A binder for this site has to cover a hydrophobic patch while accommodating the acidic helix beside it, whose carboxylates are costly to take out of water. The site belongs to an SDR family NAD(P)-dependent oxidoreductase from Planctomycetota, and the binder is a nanobody. All complexes here are models, and all outcomes are predicted from them rather than measured.

Target sequence: MICEDLKGGRVLVTGASSGIGSAAASLFSKQNCYVGVHYFRTPEGAEKTLEQVKKNSDGILLRADVRDEKQVEQMVEQFADKAGGIDILINNAGLYMRA

Starting nanobody: QVQLQESGGGLVQPGGSLRLSCAASGLTSIVLAMSWYRQAPGKERELVATTRSSGQPPQYADSVKGRFTISRDNAKNTVSLQMNSLKPEDTAVYYCNLNGVRGLRLLNYWGQGTQVTVSS

Numbering is sequential along each chain, not by an antibody scheme. Each design is compared with the parent sequence, the highest ranked so far.

Design 1 mutates binder leucine 104 to glycine in CDR3, removing a side chain that rests against target Val72, Leu89 and Asn91. It ranks far lower. No reliable complex emerges, and lost hydrophobic burial is a likely cause.

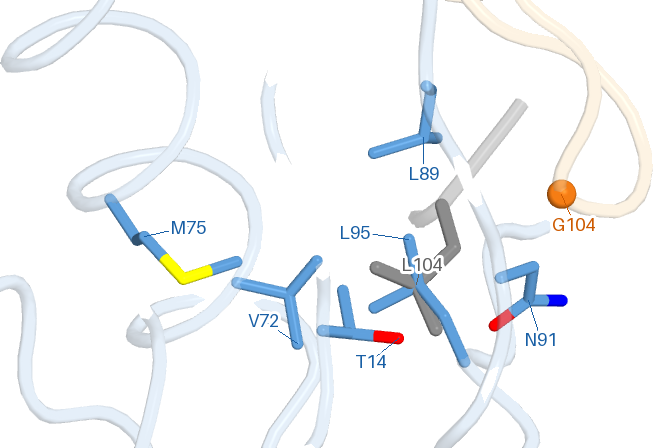
Leucine 104 to glycine, with the old residue in gray, the new in orange, and target residues including Val72, Leu89 and Asn91 in blue. Here and below, any dashes link polar atoms that lie close in one sampled model; the discussion ignores those that don't recur across predictions.

Design 2 changes the neighboring glycine 103 to lysine, where the backbone hydrogen bonds to target Glu73. Predicted affinity is lower. The binding geometry is uncertain, but that bond may depend on a loop shape that glycine adopts more easily.

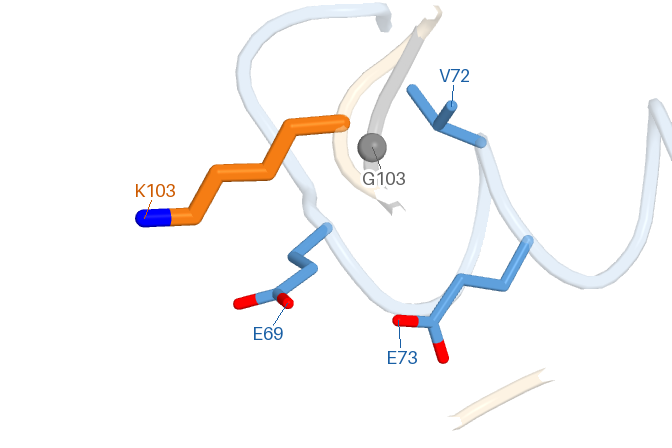
Glycine 103 to lysine, near target Glu69, Val72 and Glu73.

Design 3 takes leucine 104 to isoleucine, reshaping the group that meets target Val72, Leu89 and Asn91. The result ranks far lower and has no dependable pose. Since the two residues are isomers, branching next to the backbone probably spoils the fit.

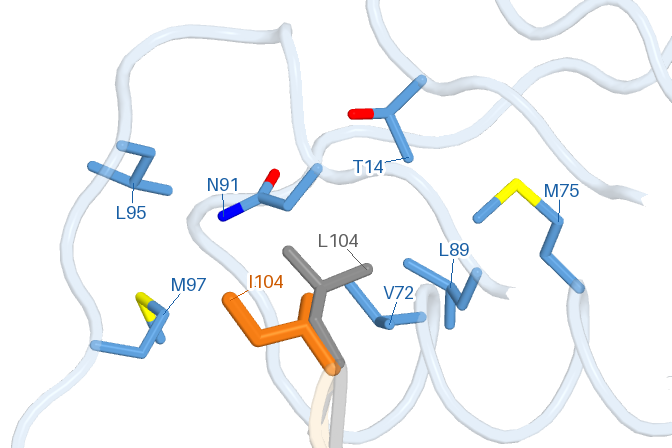
Leucine 104 to isoleucine, among target Val72, Met75, Leu89 and Asn91.

In CDR2, design 4 mutates serine 54 to glutamate. The serine touches target Asp81 and hydrogen bonds to it. Predicted affinity falls, and although the new contacts are unresolved, repulsion between carboxylates is plausible.

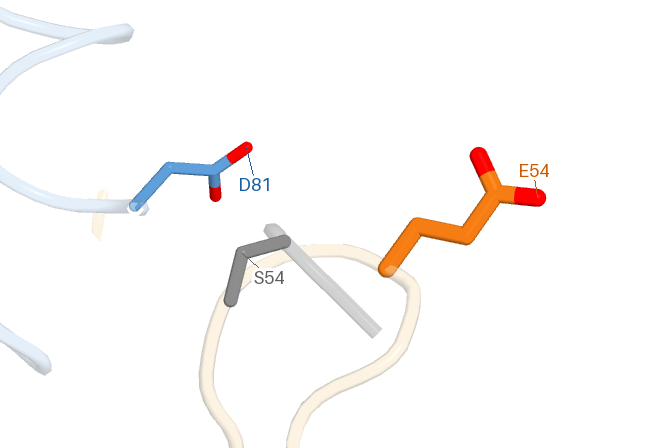
Serine 54 to glutamate, overlaid on the parent pose beside target Asp81.

Design 5 trims leucine 104 to alanine at its contact with target Val72, Leu89 and Asn91. It ranks lower, again without a trustworthy complex. Alanine costs less than either glycine or isoleucine, so size alone cannot explain the preference for leucine.

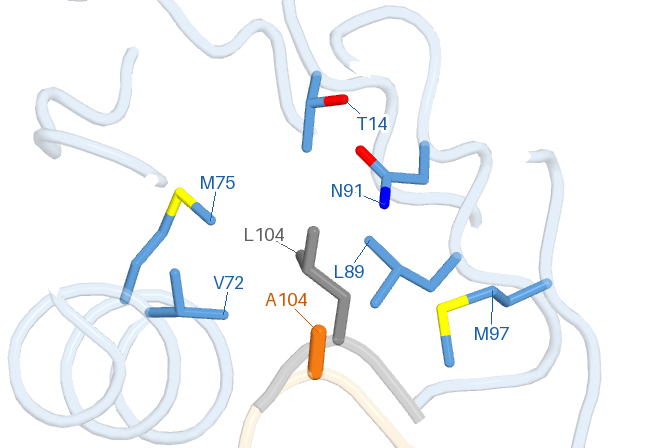
Leucine 104 to alanine, with target Val72, Leu89 and Asn91.

Design 6 combines isoleucine 30 to phenylalanine in CDR1, glycine 55 to asparagine in CDR2 and asparagine 99 to arginine in CDR3. Of the old residues, only Ile30 has a steady target contact, with Glu73. Predicted affinity is far higher, and all three mutations enter the parent sequence.

Phe30 spans target Glu73 and Glu77, Arg99 hydrogen bonds to the backbone of target Ile86, and Asn55 makes no lasting contact. Binder Ser54 shifts its packing from target Asp81 to Glu77, Leu104 reaches target Val66, and Gly103 loses its bond to target Glu73. The broad ring and the new backbone bond may both help, but their contributions cannot be separated here.

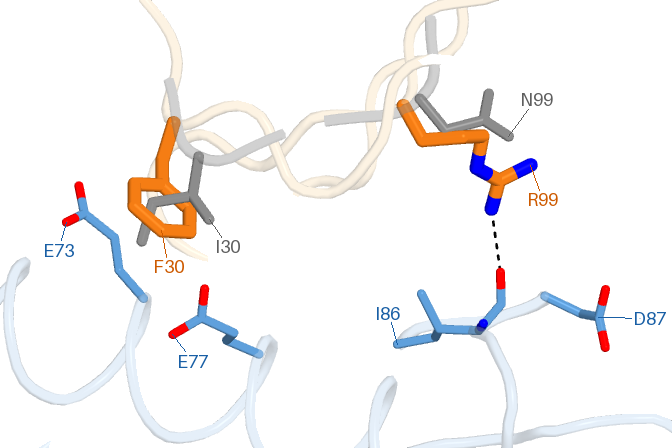
Isoleucine 30 to phenylalanine and asparagine 99 to arginine, with target Glu73, Glu77, Ile86 and Asp87.

Design 7 repeats glycine 103 to lysine, now that the glycine only grazes target Glu69 and Val72. It ranks higher and becomes the parent sequence. The Lys103 backbone hydrogen bonds to target Glu69, and its positive charge may suit the acidic surroundings, though no salt bridge appears. Unlike in design 2, there is no bond to Glu73 left to lose, which could explain the reversal.

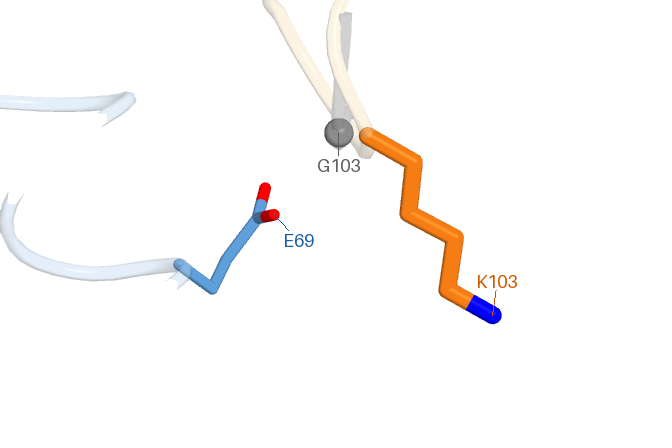
Glycine 103 to lysine, beside target Glu69.

Design 8 changes leucine 106 to isoleucine in CDR3, where leucine lies across target Ile86, Ile88 and Leu89. Predicted affinity is lower. Isoleucine misses Ile88 while keeping the other contacts, suggesting that its shape covers this strand less well.

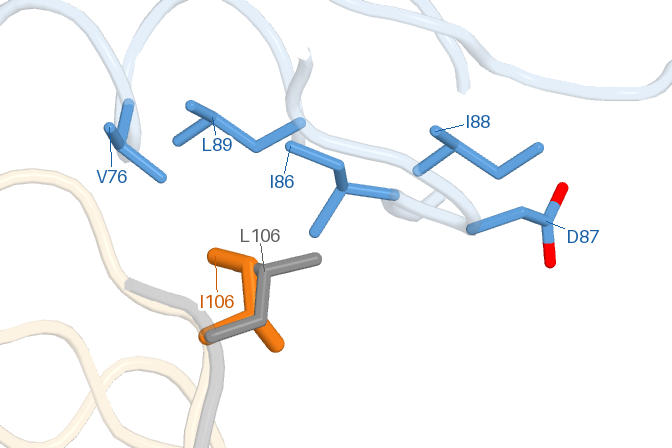
Leucine 106 to isoleucine, against target Ile86, Ile88 and Leu89.

Design 9 mutates phenylalanine 30 to arginine, replacing the ring over target Glu73 and Glu77. It ranks far lower. Arginine forms salt bridges with both glutamates and touches target Gln74, and CDR3 gains some helix contact. However, binder Arg52 loses its salt bridge to target Asp81, Ser54 its packing against Glu77, and Arg99 its bond to Ile86. The new ion pairs, which must compete with water, probably cannot repay these losses.

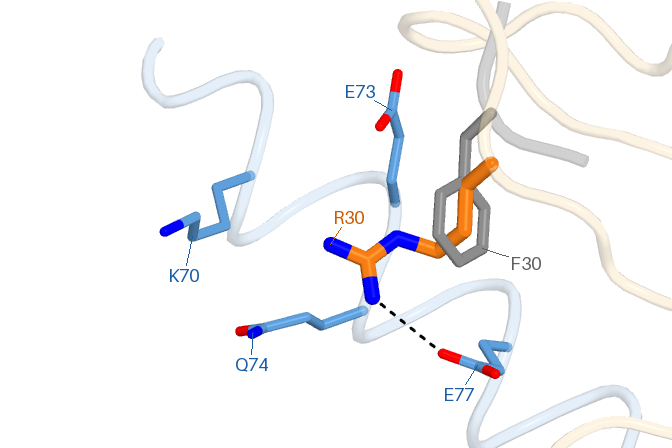
Phenylalanine 30 to arginine, near target Glu73, Gln74 and Glu77.

Design 10 joins leucine 32 to tyrosine in CDR1, arginine 52 to tyrosine in CDR2 and leucine 104 to glycine. In the parent, Leu32 touches target Val76 and Glu77, Arg52 pairs with target Asp81, and Leu104 occupies a pocket of target Thr14, Val66, Val72, Leu89 and Asn91. Predicted affinity is far lower, with no settled pose. Emptying the pocket could suffice, as in design 1, so neither tyrosine can be judged.

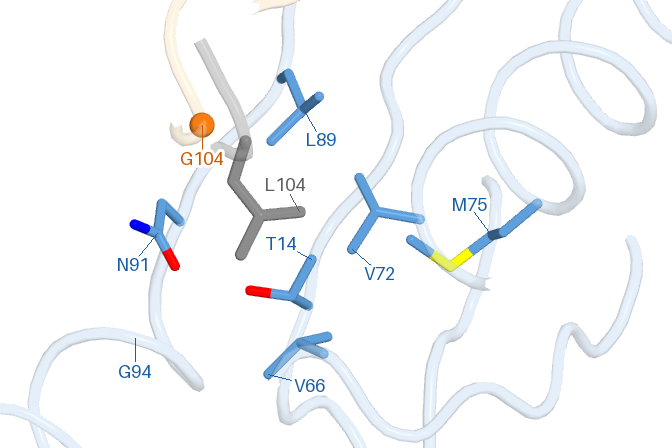
Leucine 104 to glycine, overlaid on the parent pose among target Val66, Val72 and Leu89.

Design 11 shortens leucine 106 to valine over target Ile86, Ile88 and Leu89. This ranks far lower and cannot be placed reliably. Valine branches early like isoleucine and has less reach, which may explain the larger penalty.

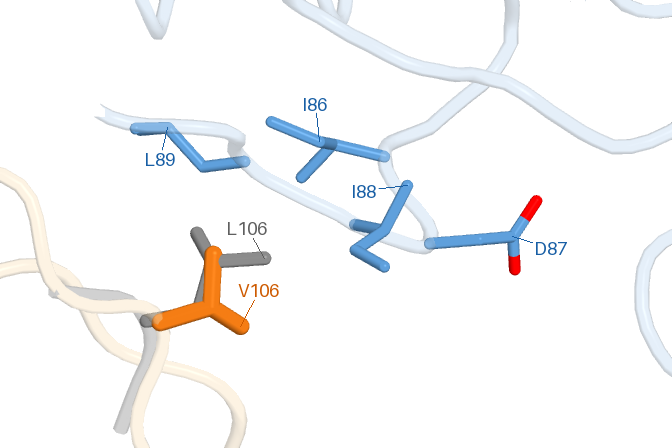
Leucine 106 to valine, with target Ile86, Ile88 and Leu89.

Design 12 mutates leucine 104 to lysine in the pocket around target Val66, Val72 and Leu89. Predicted affinity drops steeply. No convincing complex forms, presumably because a charged amine is expensive to bury among nonpolar groups.

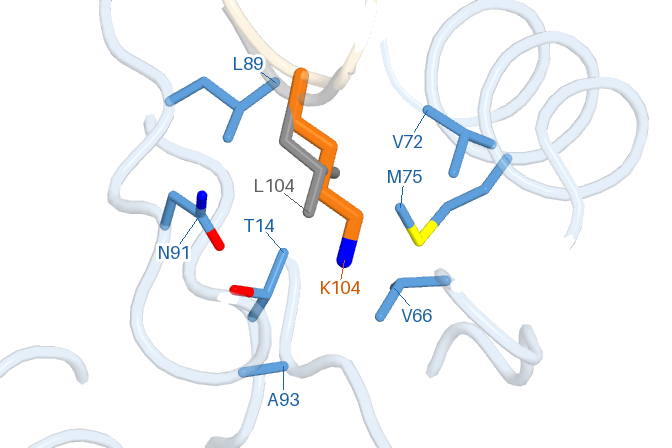
Leucine 104 to lysine, overlaid on the parent pose near target Val66, Val72 and Leu89.

Design 13 brings together phenylalanine 30 to lysine, glutamine 56 to arginine in CDR2 and lysine 103 to glycine. The old residues contact target Glu73 and Glu77, Asp81, and Glu69, respectively. The combination ranks far lower. Lys30 and Arg56 form salt bridges to target Glu77 and Asp81, and the Gly103 backbone bonds to target Glu69 and Glu73. Yet binder Arg52, Ser54 and Arg99 lose the same interactions as in design 9, which casts suspicion on the charge at position 30 without isolating it.

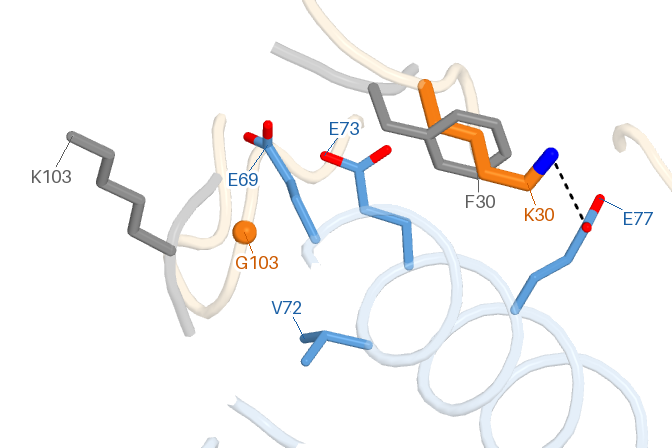
Phenylalanine 30 to lysine and lysine 103 to glycine, with target Glu69, Glu73 and Glu77.

Design 14 changes glutamine 56 to tyrosine at its contact with target Asp81. Predicted affinity is lower. Tyrosine keeps that contact, but binder Ser54 loses its hydrogen bond to Asp81 and its packing against target Glu77, so the ring may displace the loop.

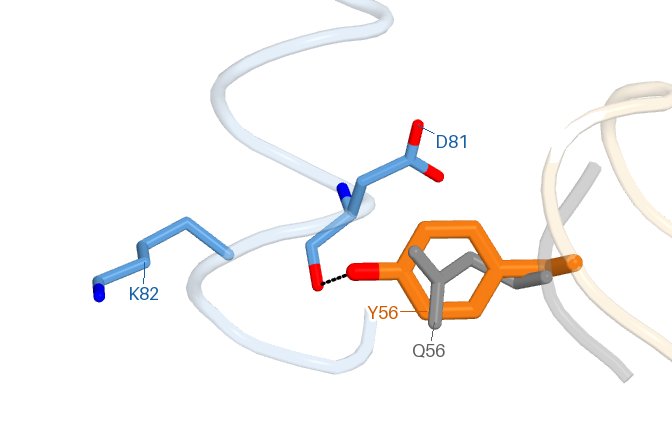
Glutamine 56 to tyrosine, beside target Asp81 and Lys82.

In design 15, the mutation is phenylalanine 30 to leucine, over target Glu73 and Glu77. It ranks lower. Leucine touches both, but binder Leu32 and Ser54 stop packing against Glu77, and Arg52 trades its salt bridge for a bond to the target Gly84 backbone. The phenyl ring may seat the surrounding loops better.

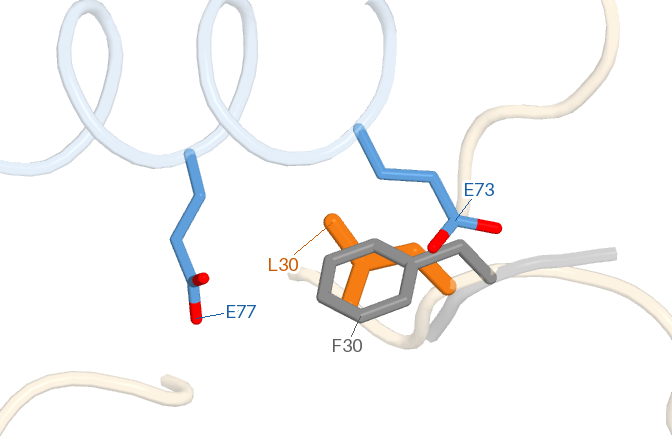
Phenylalanine 30 to leucine, against target Glu73 and Glu77.

Design 16 carries phenylalanine 30 to isoleucine, serine 54 to aspartate and leucine 104 to asparagine. Phe30 covers the target glutamates, Ser54 hydrogen bonds to target Glu77 and Asp81, and Leu104 fills the pocket. Predicted affinity is far lower, and the pose is undetermined. An acid beside acids and an amide in a largely nonpolar pocket are both plausible liabilities, as is losing the ring.

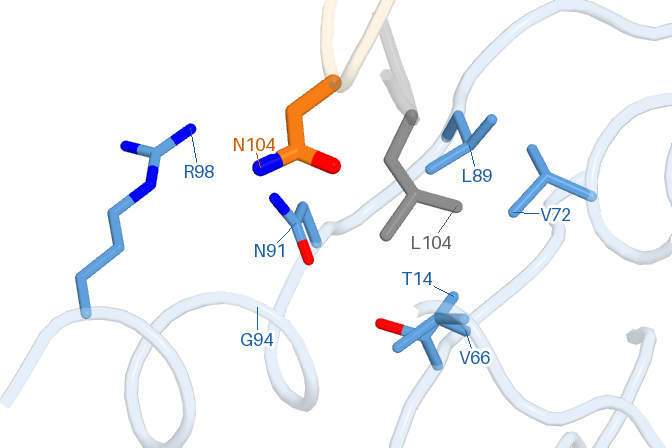
Leucine 104 to asparagine, overlaid on the parent pose with target Val66, Val72, Leu89 and Asn91.

Design 17 mutates phenylalanine 30 to tryptophan, leucine 32 to isoleucine and, in CDR3, arginine 102 to asparagine. Beforehand, Phe30 meets target Glu73 and Glu77, Leu32 meets Val76 and Glu77, and Arg102 only brushes Glu69. The design ranks far lower. Trp30 retains only Glu73, Ile32 contacts target Val76 and Ile86, and Asn102 stays peripheral. The binder also loses the Arg52 salt bridge and the Lys103 backbone bond. A poorer fit along the helix seems likely, though no single mutation can be blamed.

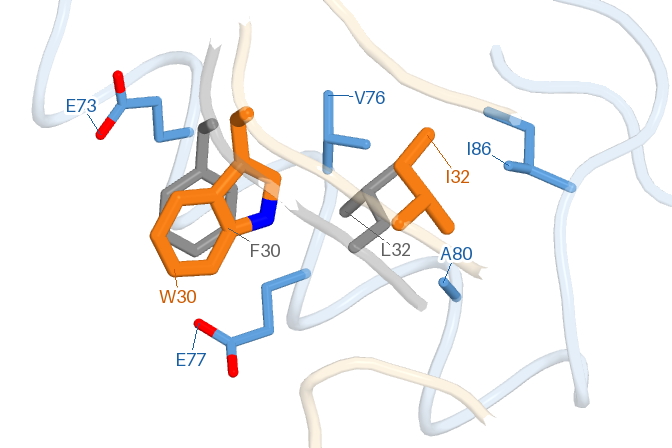
Leucine 32 to isoleucine and phenylalanine 30 to tryptophan, with target Glu73, Val76, Glu77 and Ile86.

Design 18 combines serine 54 to lysine, arginine 99 to tyrosine and leucine 104 to glutamine. Ser54 bonds to target Glu77 and Asp81, Arg99 bonds to the target Ile86 backbone, and Leu104 sits in the pocket. Predicted affinity is much lower. Tyr99 preserves the backbone bond, but Lys54 finds no steady partner, Gln104 misses target Thr14 and Leu89, and the Arg52 salt bridge disappears. Losses in CDR2 and the pocket probably add together.

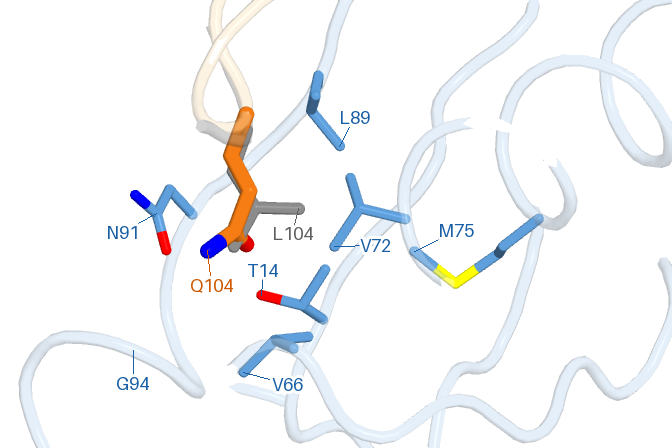
Leucine 104 to glutamine, among target Thr14, Val66, Val72, Leu89 and Asn91.

Design 19 changes leucine 32 to tyrosine alone, where leucine touches target Val76 and Glu77. It ranks higher and becomes the parent sequence. Tyrosine keeps Val76 and exchanges Glu77 for target Ala80 and Ile86. Covering this nonpolar surface between helix and loop apparently outweighs the loss of the bond from binder Arg99 to Ile86, a benefit that is not visible in the combination of design 10.

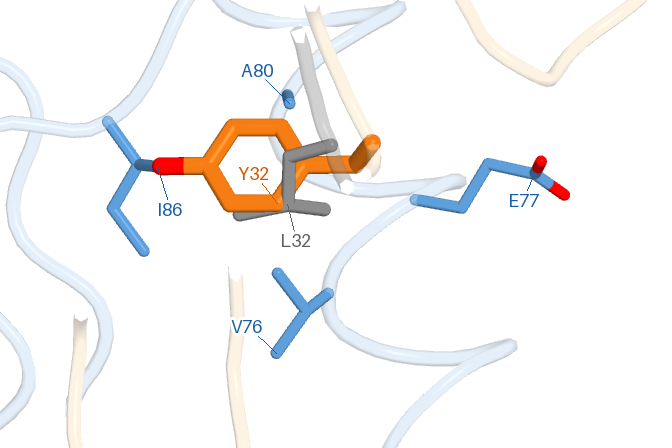
Leucine 32 to tyrosine, with target Val76, Glu77, Ala80 and Ile86.

Design 19 is the best overall, ranking far higher than the start with a confidently modeled interface. It carries the new residues Phe30, Tyr32, Asn55, Arg99 and Lys103.

Final nanobody: QVQLQESGGGLVQPGGSLRLSCAASGLTSFVYAMSWYRQAPGKERELVATTRSSNQPPQYADSVKGRFTISRDNAKNTVSLQMNSLKPEDTAVYYCNLRGVRKLRLLNYWGQGTQVTVSS

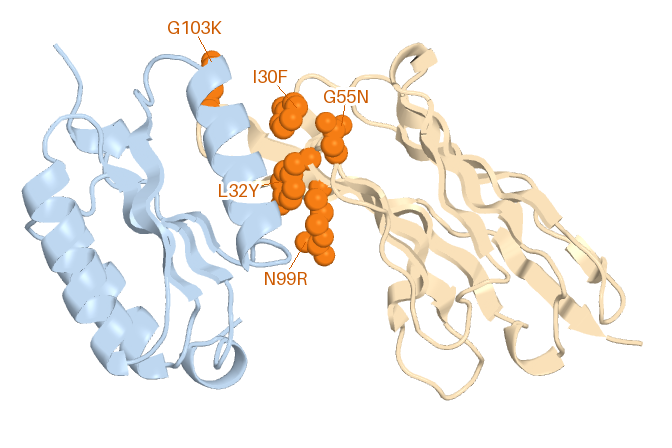
The final complex, with the target in pale blue, the binder in pale orange and side chains that differ from the start as orange spheres.

For this target, the predictions favor leucines at binder positions 104 and 106, one in the pocket around target Val66, Val72 and Leu89, the other across target Ile86, Ile88 and Leu89. Along the helix they favor phenylalanine at 30 and tyrosine at 32, with Val101 also touching target Val76. At the polar edge, they prefer a small hydrogen bonding serine at 54 and glutamine over tyrosine at 56, while Arg52 bonds to the backbone of target Ala80 and Gly84. Lysine at 103 is favored only once the mutations of design 6 are present.

The predictions argue against shortening either leucine or moving its branch point, putting polar groups at 104, and placing an acid at 54. They also disfavor replacing Phe30 with a positive residue: even on this acidic helix, a well seated ring ranks higher than added salt bridges.